Client: My target is a C-type lysozyme inhibitor domain-containing protein from Phyllobacteriaceae, possibly just one domain of it. Its strands mix greasy and polar side chains beside a charged loop, so a binder has to displace water without leaving polar groups unpaired.

Target sequence: MTVVASATTVAIKLPGKEKPQTTKATYTCPGRKMTVTYINTSANQFAVLDLGKTTVVTVSVISGSGARYVGQQYEWWTKGKEATFTDLMQNPQKPVTCTEAK

My starting minibinder, 69 residues: SDDAVPLRVTQDDEGYLVFEFDLAPGQSVTFSVDGRTLTFTAEADGTVRVELADEDDPDNFDVTVEVLN

Co-folded model of the target and the binder:
Amino acid sequence: MTVVASATTVAIKLPGKEKPQTTKATYTCPGRKMTVTYINTSANQFAVLDLGKTTVVTVSVISGSGARYVGQQYEWWTKGKEATFTDLMQNPQKPVTCTEAK
Amino acid sequence: SDDAVPLRVTQDDEGYLVFEFDLAPGQSVTFSVDGRTLTFTAEADGTVRVELADEDDPDNFDVTVEVLN
């Protein structure tokens, strides 16, 4: 019996005294569910995307409609219960439509 | 709840906002803030490899990274 145990905790500290407000939302996407953790402070708004092997912390950017977050090659966009996930390098013209569960 | 991403967001005694990620070997987290992109990958030997993918110089962005064992 072999247990591949071992988690390495990485702590990333941002400057400034900010009190975060954290909200999780689950989205139904084609073929999977995605959990997104939203973290809001007075200065910053983040969306943490759990993509399985990688976790991408995206940051809010200016958007004419809805809320738009970017990080690495990915874009996460939300408006009401609707959301899209776009891989800007692989499929920039094919956003994946997701719907917030509950 | 931590069923999707084992993430804790806290504020340390010095007032810094701290994102703590529990990474299994081979997992990574990418942090993109203020034009700076950092990728942290947990290696099998217990080290964390840090990659900077942004060519901009974010002098006003001060990120401290600690590995907690």

Consultant: Every structure and binding effect here is computed, a judgment from a model of the interface rather than a measurement. Each design mutates the baseline, the best binder so far. Your starting sequence has no reliable pose on the target.

Client: Is binding lost with F21Y and L23V, both in the binder's second strand?

Consultant: Neither original residue has a dependable contact. Yes, predicted binding declines. Adding a hydroxyl to the ring and shortening the leucine leaves the pose unresolved, so contacts can't say why.

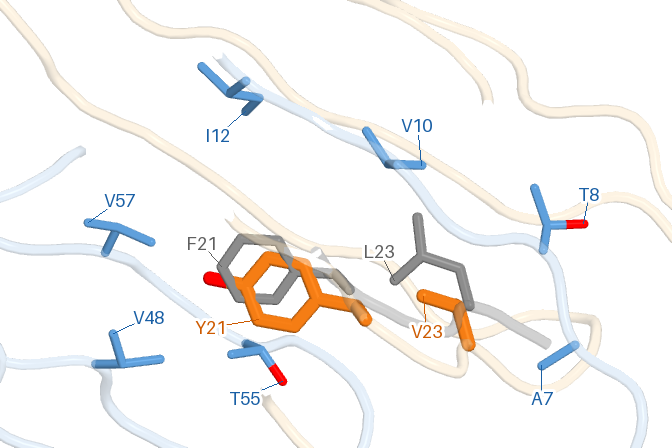
F21Y and L23V near target Thr8, Val10 and Ile12, with old side chains gray, new ones orange and target residues blue. Throughout, dashed lines are the polar contacts of just the one model drawn; the text follows the consensus of the predictions, so the two can differ.

Client: Would S32Q in the third strand and D62Y in a loop hurt how the binder sticks?

Consultant: Neither position has a known partner. Yes, they're predicted to hurt. Both side chains grow and a negative charge goes, but no clear pose emerges.

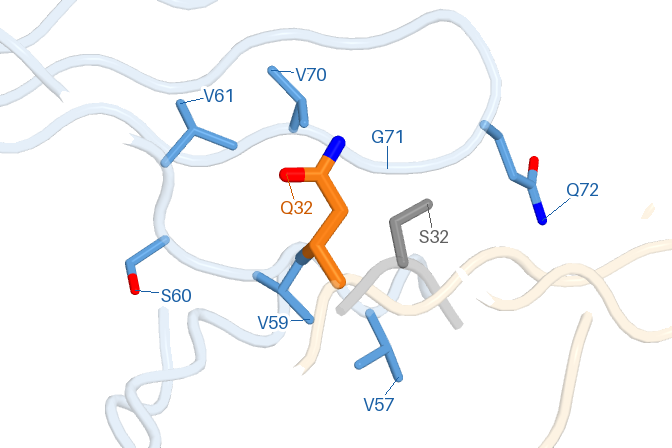
S32Q near target Val57, Gly71 and Gln72.

Client: If the binder carried D12E, F19R and V48I, would binding get stronger?

Consultant: These sit in three different strands, with no established contacts. No, it's expected to weaken, and the placement stays uncertain. Trading an aromatic ring for a charge is the most drastic change, though its effect can't be separated.

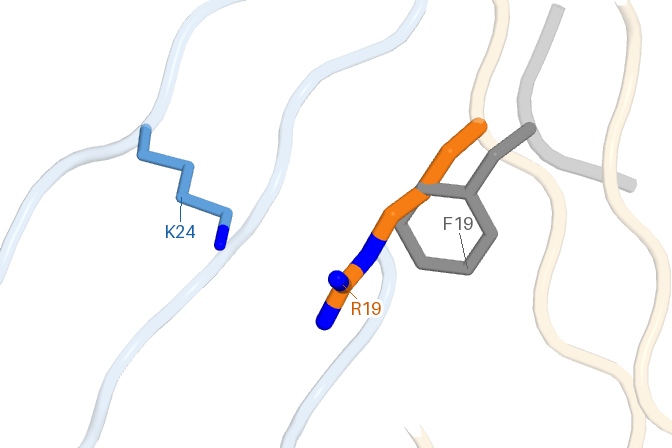
F19R near target Lys24, with the old binder laid onto the new pose.

Client: Do F21G and L68V sacrifice binding strength?

Consultant: I can't assign partners to either strand residue. Yes, modelled strength drops, still without a settled pose. Glycine removes the ring and tends to destabilize strands, which may contribute.

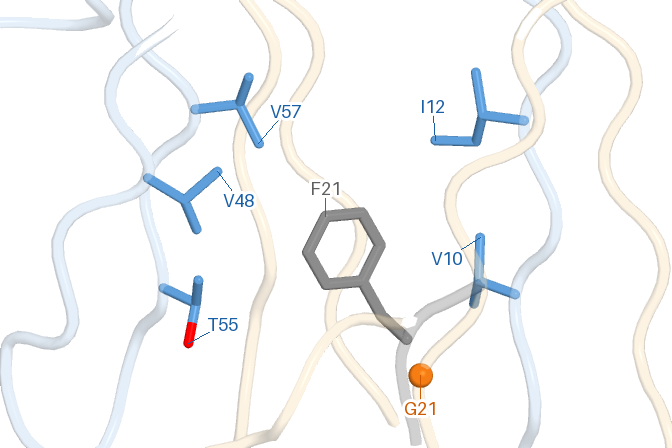
F21G near target Val10, Ile12 and Val57.

Client: Is binding lost with S1G at the tip and V18F in the second strand?

Consultant: Again there are no trustworthy contacts to start from. Yes, computed binding falls. A looser tip and a bulkier strand residue don't anchor the binder, and the cause is unclear.

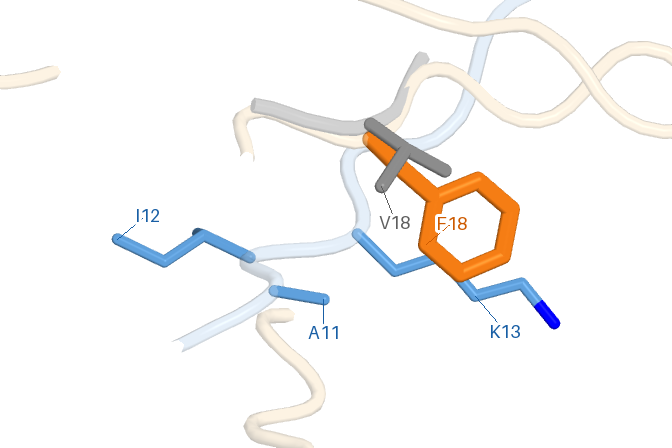
V18F near target Ala11, Ile12 and Lys13.

Client: Would F19W and F31V hurt?

Consultant: These phenylalanines, in the second and third strands, have no defined partners. Yes, the pair is predicted to hurt. Enlarging one and shrinking the other gives no interface firm enough to interpret.

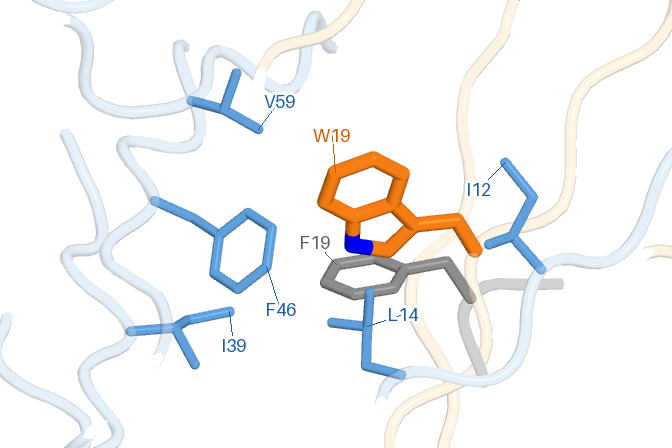
F19W near target Ile12, Leu14, Ile39 and Phe46.

Client: With V5F, L23P and T64E, would binding get stronger?

Consultant: Their contacts are likewise unknown. No, it should weaken, and the pose remains doubtful. Proline lacks the backbone NH used in strand pairing, so L23P is one suspect among the three.

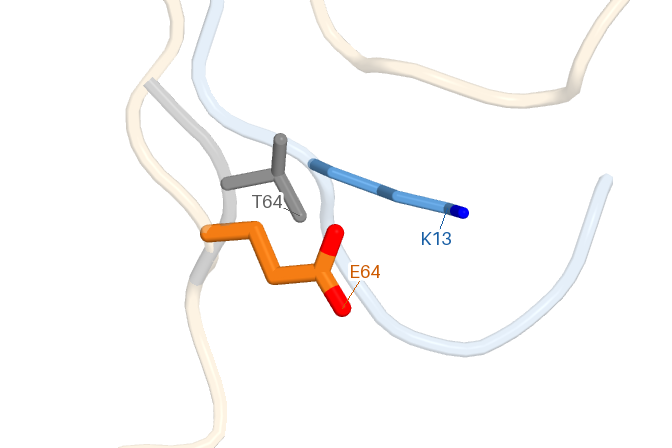
T64E near target Lys13.

Client: Does T64I alone sacrifice strength?

Consultant: Binder Thr64, in the sixth strand, has no reliable contact. No, predicted strength improves, and this becomes the baseline. A credible pose appears, with Ile64 hydrogen bonding backbone to backbone with target Lys13 and resting against it. Isoleucine keeps threonine's strand-favoring branch but replaces the hydroxyl with hydrocarbon, which probably suits the greasy stem of lysine.

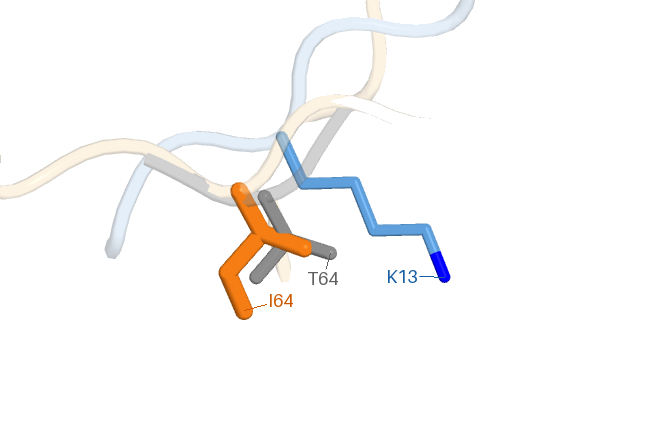
T64I beside target Lys13.

Client: Is binding lost with L7F, V33I and D34P?

Consultant: Binder Leu7, in the first strand, lies against target Thr37 and Val48. Val33 grazes target Leu14, and Asp34 has no steady partner. No, the prediction is a gain, and all three carry forward. Phe7 keeps the same partners, Ile33 still only grazes, and Pro34 has no lasting contact here, while binder Val5 now meets target Thr55. The ring may cover its patch better, or proline may stiffen the loop.

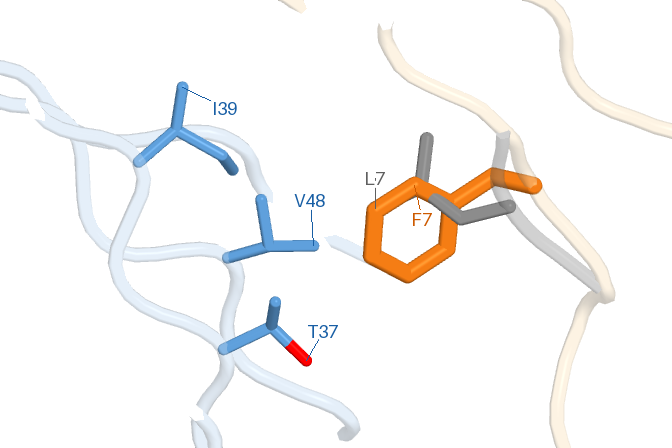
L7F near target Thr37, Ile39 and Val48.

Client: Would D3P, Q11M and A42R hurt?

Consultant: Binder Asp3 brushes target Gly52, and Ala42 makes no steady contact. Gln11, in the first strand, hydrogen bonds to the backbone of target Glu18 and lies along Glu18 to Pro20. Yes, they're predicted to hurt. Met11 covers target Lys17 to Lys19 without that bond, Pro3 brushes Asp50, and Arg42 bonds to Ser6 and Thr8. Despite several new contacts, binder Val48 loses target Val10 and binder Val63 loses target Leu14. That lost hydrophobic packing may outweigh the gains.

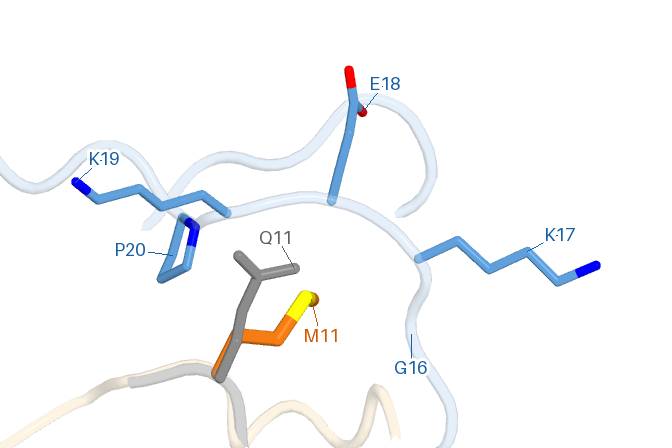
Q11M along target Gly16 to Pro20.

Client: If the binder carried Y16W and F21I, would binding strengthen?

Consultant: Both are in the second strand. Tyr16 rests on target Lys13, Pro15 and Lys17, while Phe21 pairs its backbone with target Val10 and presses against Ile12 and Val57. No, predicted binding weakens sharply, and the pose dissolves. Tryptophan may be too bulky, or isoleucine may not fill the space the ring leaves.

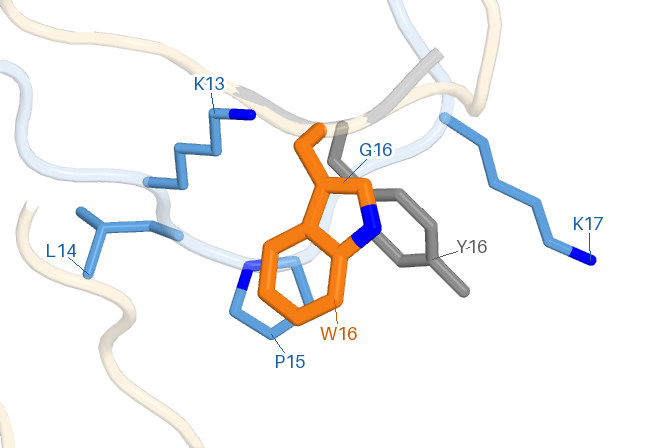
Y16W near target Lys13, Pro15 and Lys17.

Client: Do D3H and L23Q sacrifice strength?

Consultant: Binder Asp3 skims target Gly52, and Leu23 shares a backbone hydrogen bond with target Thr8. Yes, modelled strength falls. Both contacts survive, but binder Val29 loses target Thr55. Perhaps the polar glutamine unsettles nearby packing, though the histidine could also matter.

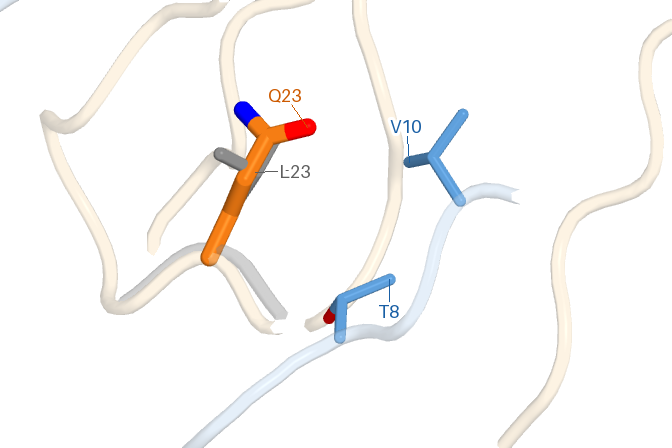
L23Q near target Thr8 and Val10.

Client: Is binding lost with V5H, Q11R and L68H?

Consultant: Binder Val5 touches target Thr55, Gln11 lies along Glu18 to Pro20, and Leu68 both pairs with and leans on target Thr9. Yes, computed binding declines. His5 lets go, His68 keeps only the backbone bond, and Arg11 bonds to the backbone of target Lys17 but misses Lys19 and Pro20. Binder Phe7 gains target Ile39, while binder Val48 loses target Thr8. The polar replacements seem to cost packing overall.

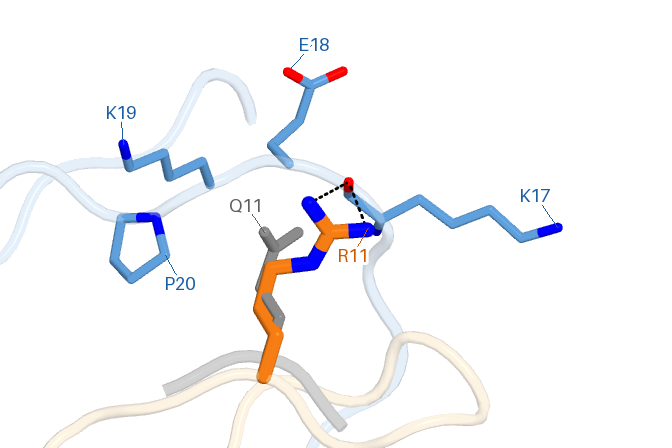
Q11R near target Lys17 to Pro20.

Client: Would D2L hurt?

Consultant: Binder Asp2, near the chain's tip, holds no steady contact. No, likely no real effect on predicted binding, so the baseline stays. Leu2 finds no partner either, and a greasy side chain presumably offers little with nothing to cover.

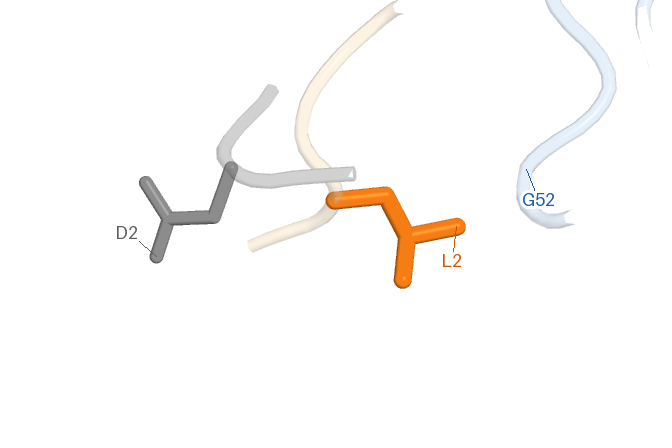
D2L near target Gly52, with the old binder laid onto the new pose.

Client: With E14P, Y16F and A24K, would binding get stronger?

Consultant: Binder Glu14, in a loop, makes a backbone hydrogen bond to target Lys17. Tyr16 lies on target Lys13, Pro15 and Lys17, and Ala24 grazes Ser6 and Ala7. Yes, it's predicted to strengthen, making a new baseline. Pro14 gives up its bond and Lys24 only grazes, but Phe16 covers target Lys13, Leu14 and Pro15. Binder Gly15 and Phe16 both bond backbone to backbone with target Gly16, and Gln11 now bonds to the backbone of target Lys17. Proline may shape the turn while the hydroxyl-free ring settles in, but the credit can't be divided.

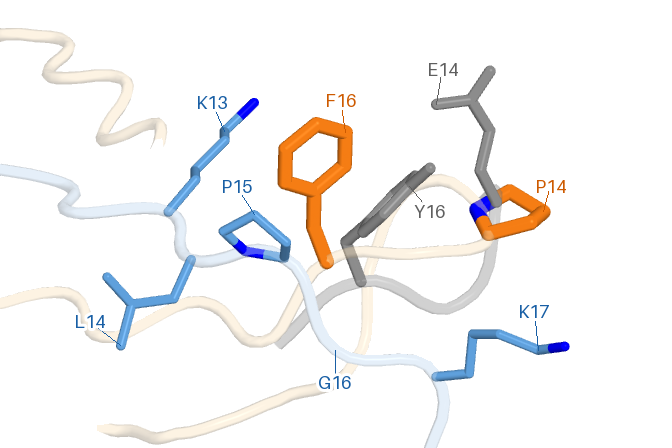
Y16F and E14P beside target Lys13 to Lys17.

Client: Do T30V, F31L and A44P sacrifice strength?

Consultant: In the third strand, binder Thr30 pairs with target Thr55 and Val57 and touches Val56 and Gln72. Phe31 contacts target Ile12, Leu14 and Val57, and Ala44 has no regular partner. Yes, predicted strength drops. Val30 keeps its contacts and Pro44 adds none, but Leu31 no longer reaches target Ile12. Binder Phe19 and Phe61 pick up contacts, which apparently don't compensate. The smaller side chain at 31 is a plausible cause.

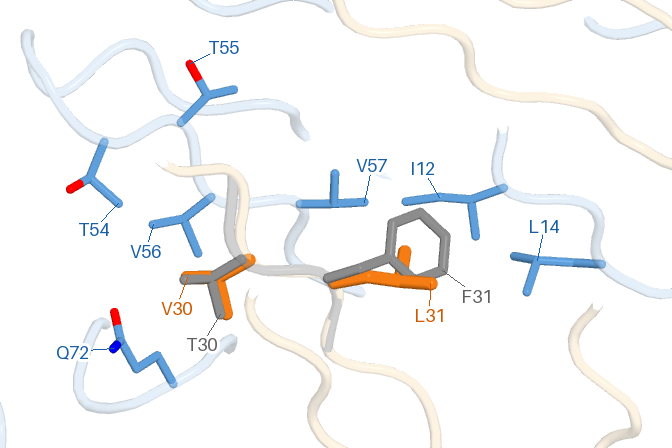
T30V and F31L near target Ile12, Leu14, Thr55 and Val57.

Client: Is binding lost with Q11M and R36L?

Consultant: Binder Gln11 bonds to the backbone of target Lys17 and touches Lys17 and Glu18. Arg36, in the fourth strand, has no stable contact. No, modelled binding improves, and both are kept. Met11 stretches along target Gly16 to Pro20, while Leu36 stays clear. Flexible methionine may suit the hydrocarbon parts of that charged loop. Still, Q11M also appears in an earlier, weaker design, so context probably matters, and R36L could contribute.

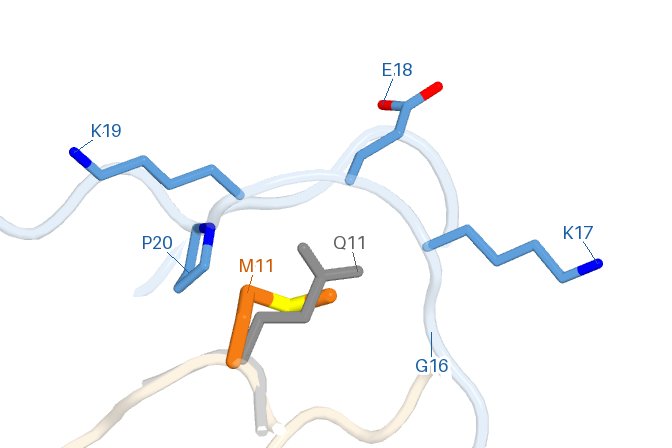
Q11M beside target Gly16, Lys17, Glu18, Lys19 and Pro20.

Client: Would F21L, L23Y and T39S hurt?

Consultant: Binder Phe21 pairs with target Val10 and sits against Ile12 and Val57. Leu23 pairs with target Thr8, and Thr39 has no steady contact. Yes, they're predicted to hurt badly, leaving no reliable pose. Both designs that strip this ring from a posed baseline collapse, which suggests it matters, though each has other mutations.

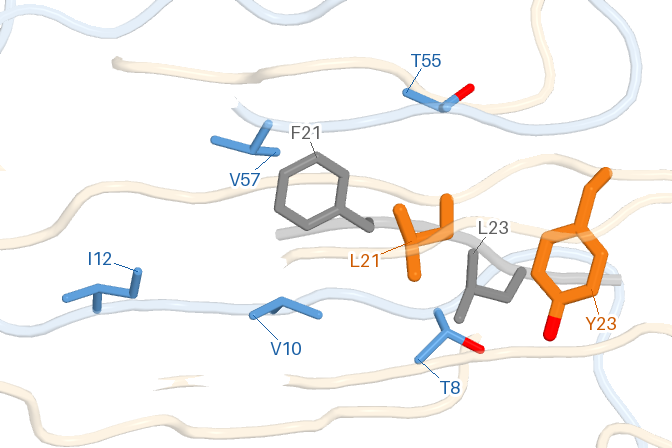
F21L and L23Y near target Thr8, Val10, Ile12 and Val57.

Client: If the binder carried V18S and E20F, would binding get stronger?

Consultant: In the second strand, binder Val18 rests on target Lys13, and Glu20 on Thr9 and Ala11. No, it's expected to weaken greatly, and the pose is lost. Serine may offer too little surface to the lysine, or the new ring may crowd its small neighbors.

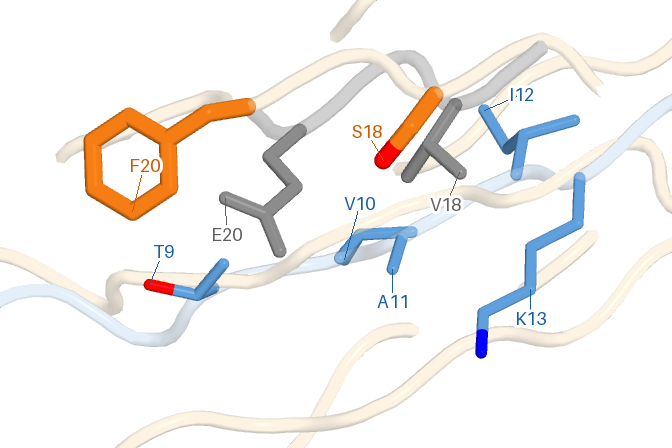
E20F and V18S near target Thr9, Ala11 and Lys13, with the variant laid onto the baseline's pose.

Client: Which design comes out best?

Consultant: The one carrying L7F, Q11M, E14P, Y16F, A24K, V33I, D34P, R36L and T64I. Its predicted binding is far better than the start's, and its modelled interface is confident.

Final sequence: SDDAVPFRVTMDDPGFLVFEFDLKPGQSVTFSIPGLTLTFTAEADGTVRVELADEDDPDNFDVIVEVLN

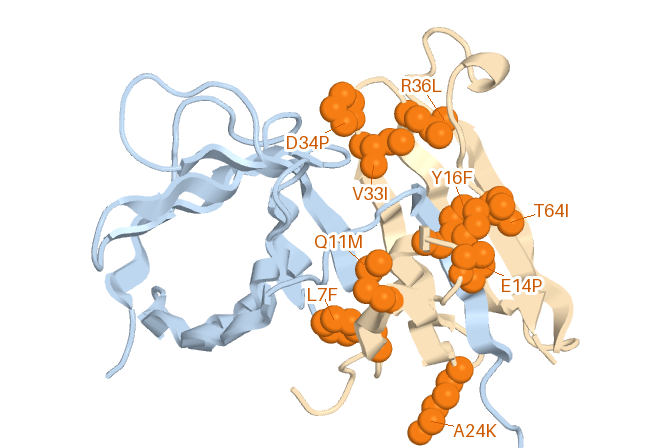
The final complex, with the target pale blue, the binder pale orange and side chains that differ from the start as orange spheres.

Client: So what does this target want?

Consultant: The predictions favor strand pairing backed by hydrophobic packing. The binder's second and sixth strands both hydrogen bond along the target stretch from Thr8 to Gly16, while its third strand pairs with target Lys53 to Val57. Binder Phe19, Phe21, Phe31 and Phe40 cover a greasy surface that includes target Val10, Ile12, Leu14, Phe46 and Val57, and Phe7 covers target Thr37 and Val48.

Target Lys13 appears to want hydrocarbon around its stem, from binder Ile64, Val18 and Phe16, and salt bridges at its tip, from binder Asp12 and Glu66. Ile64 is the only gain traced to a single mutation. Methionine at binder position 11 seems to suit the adjoining loop.

Avoid shrinking the binder's rings at 21 and 31, enlarging the one at 16, making 5, 18, 23 or 68 polar, or putting a ring at 20. These cautions all come from combined mutations, so treat each as provisional.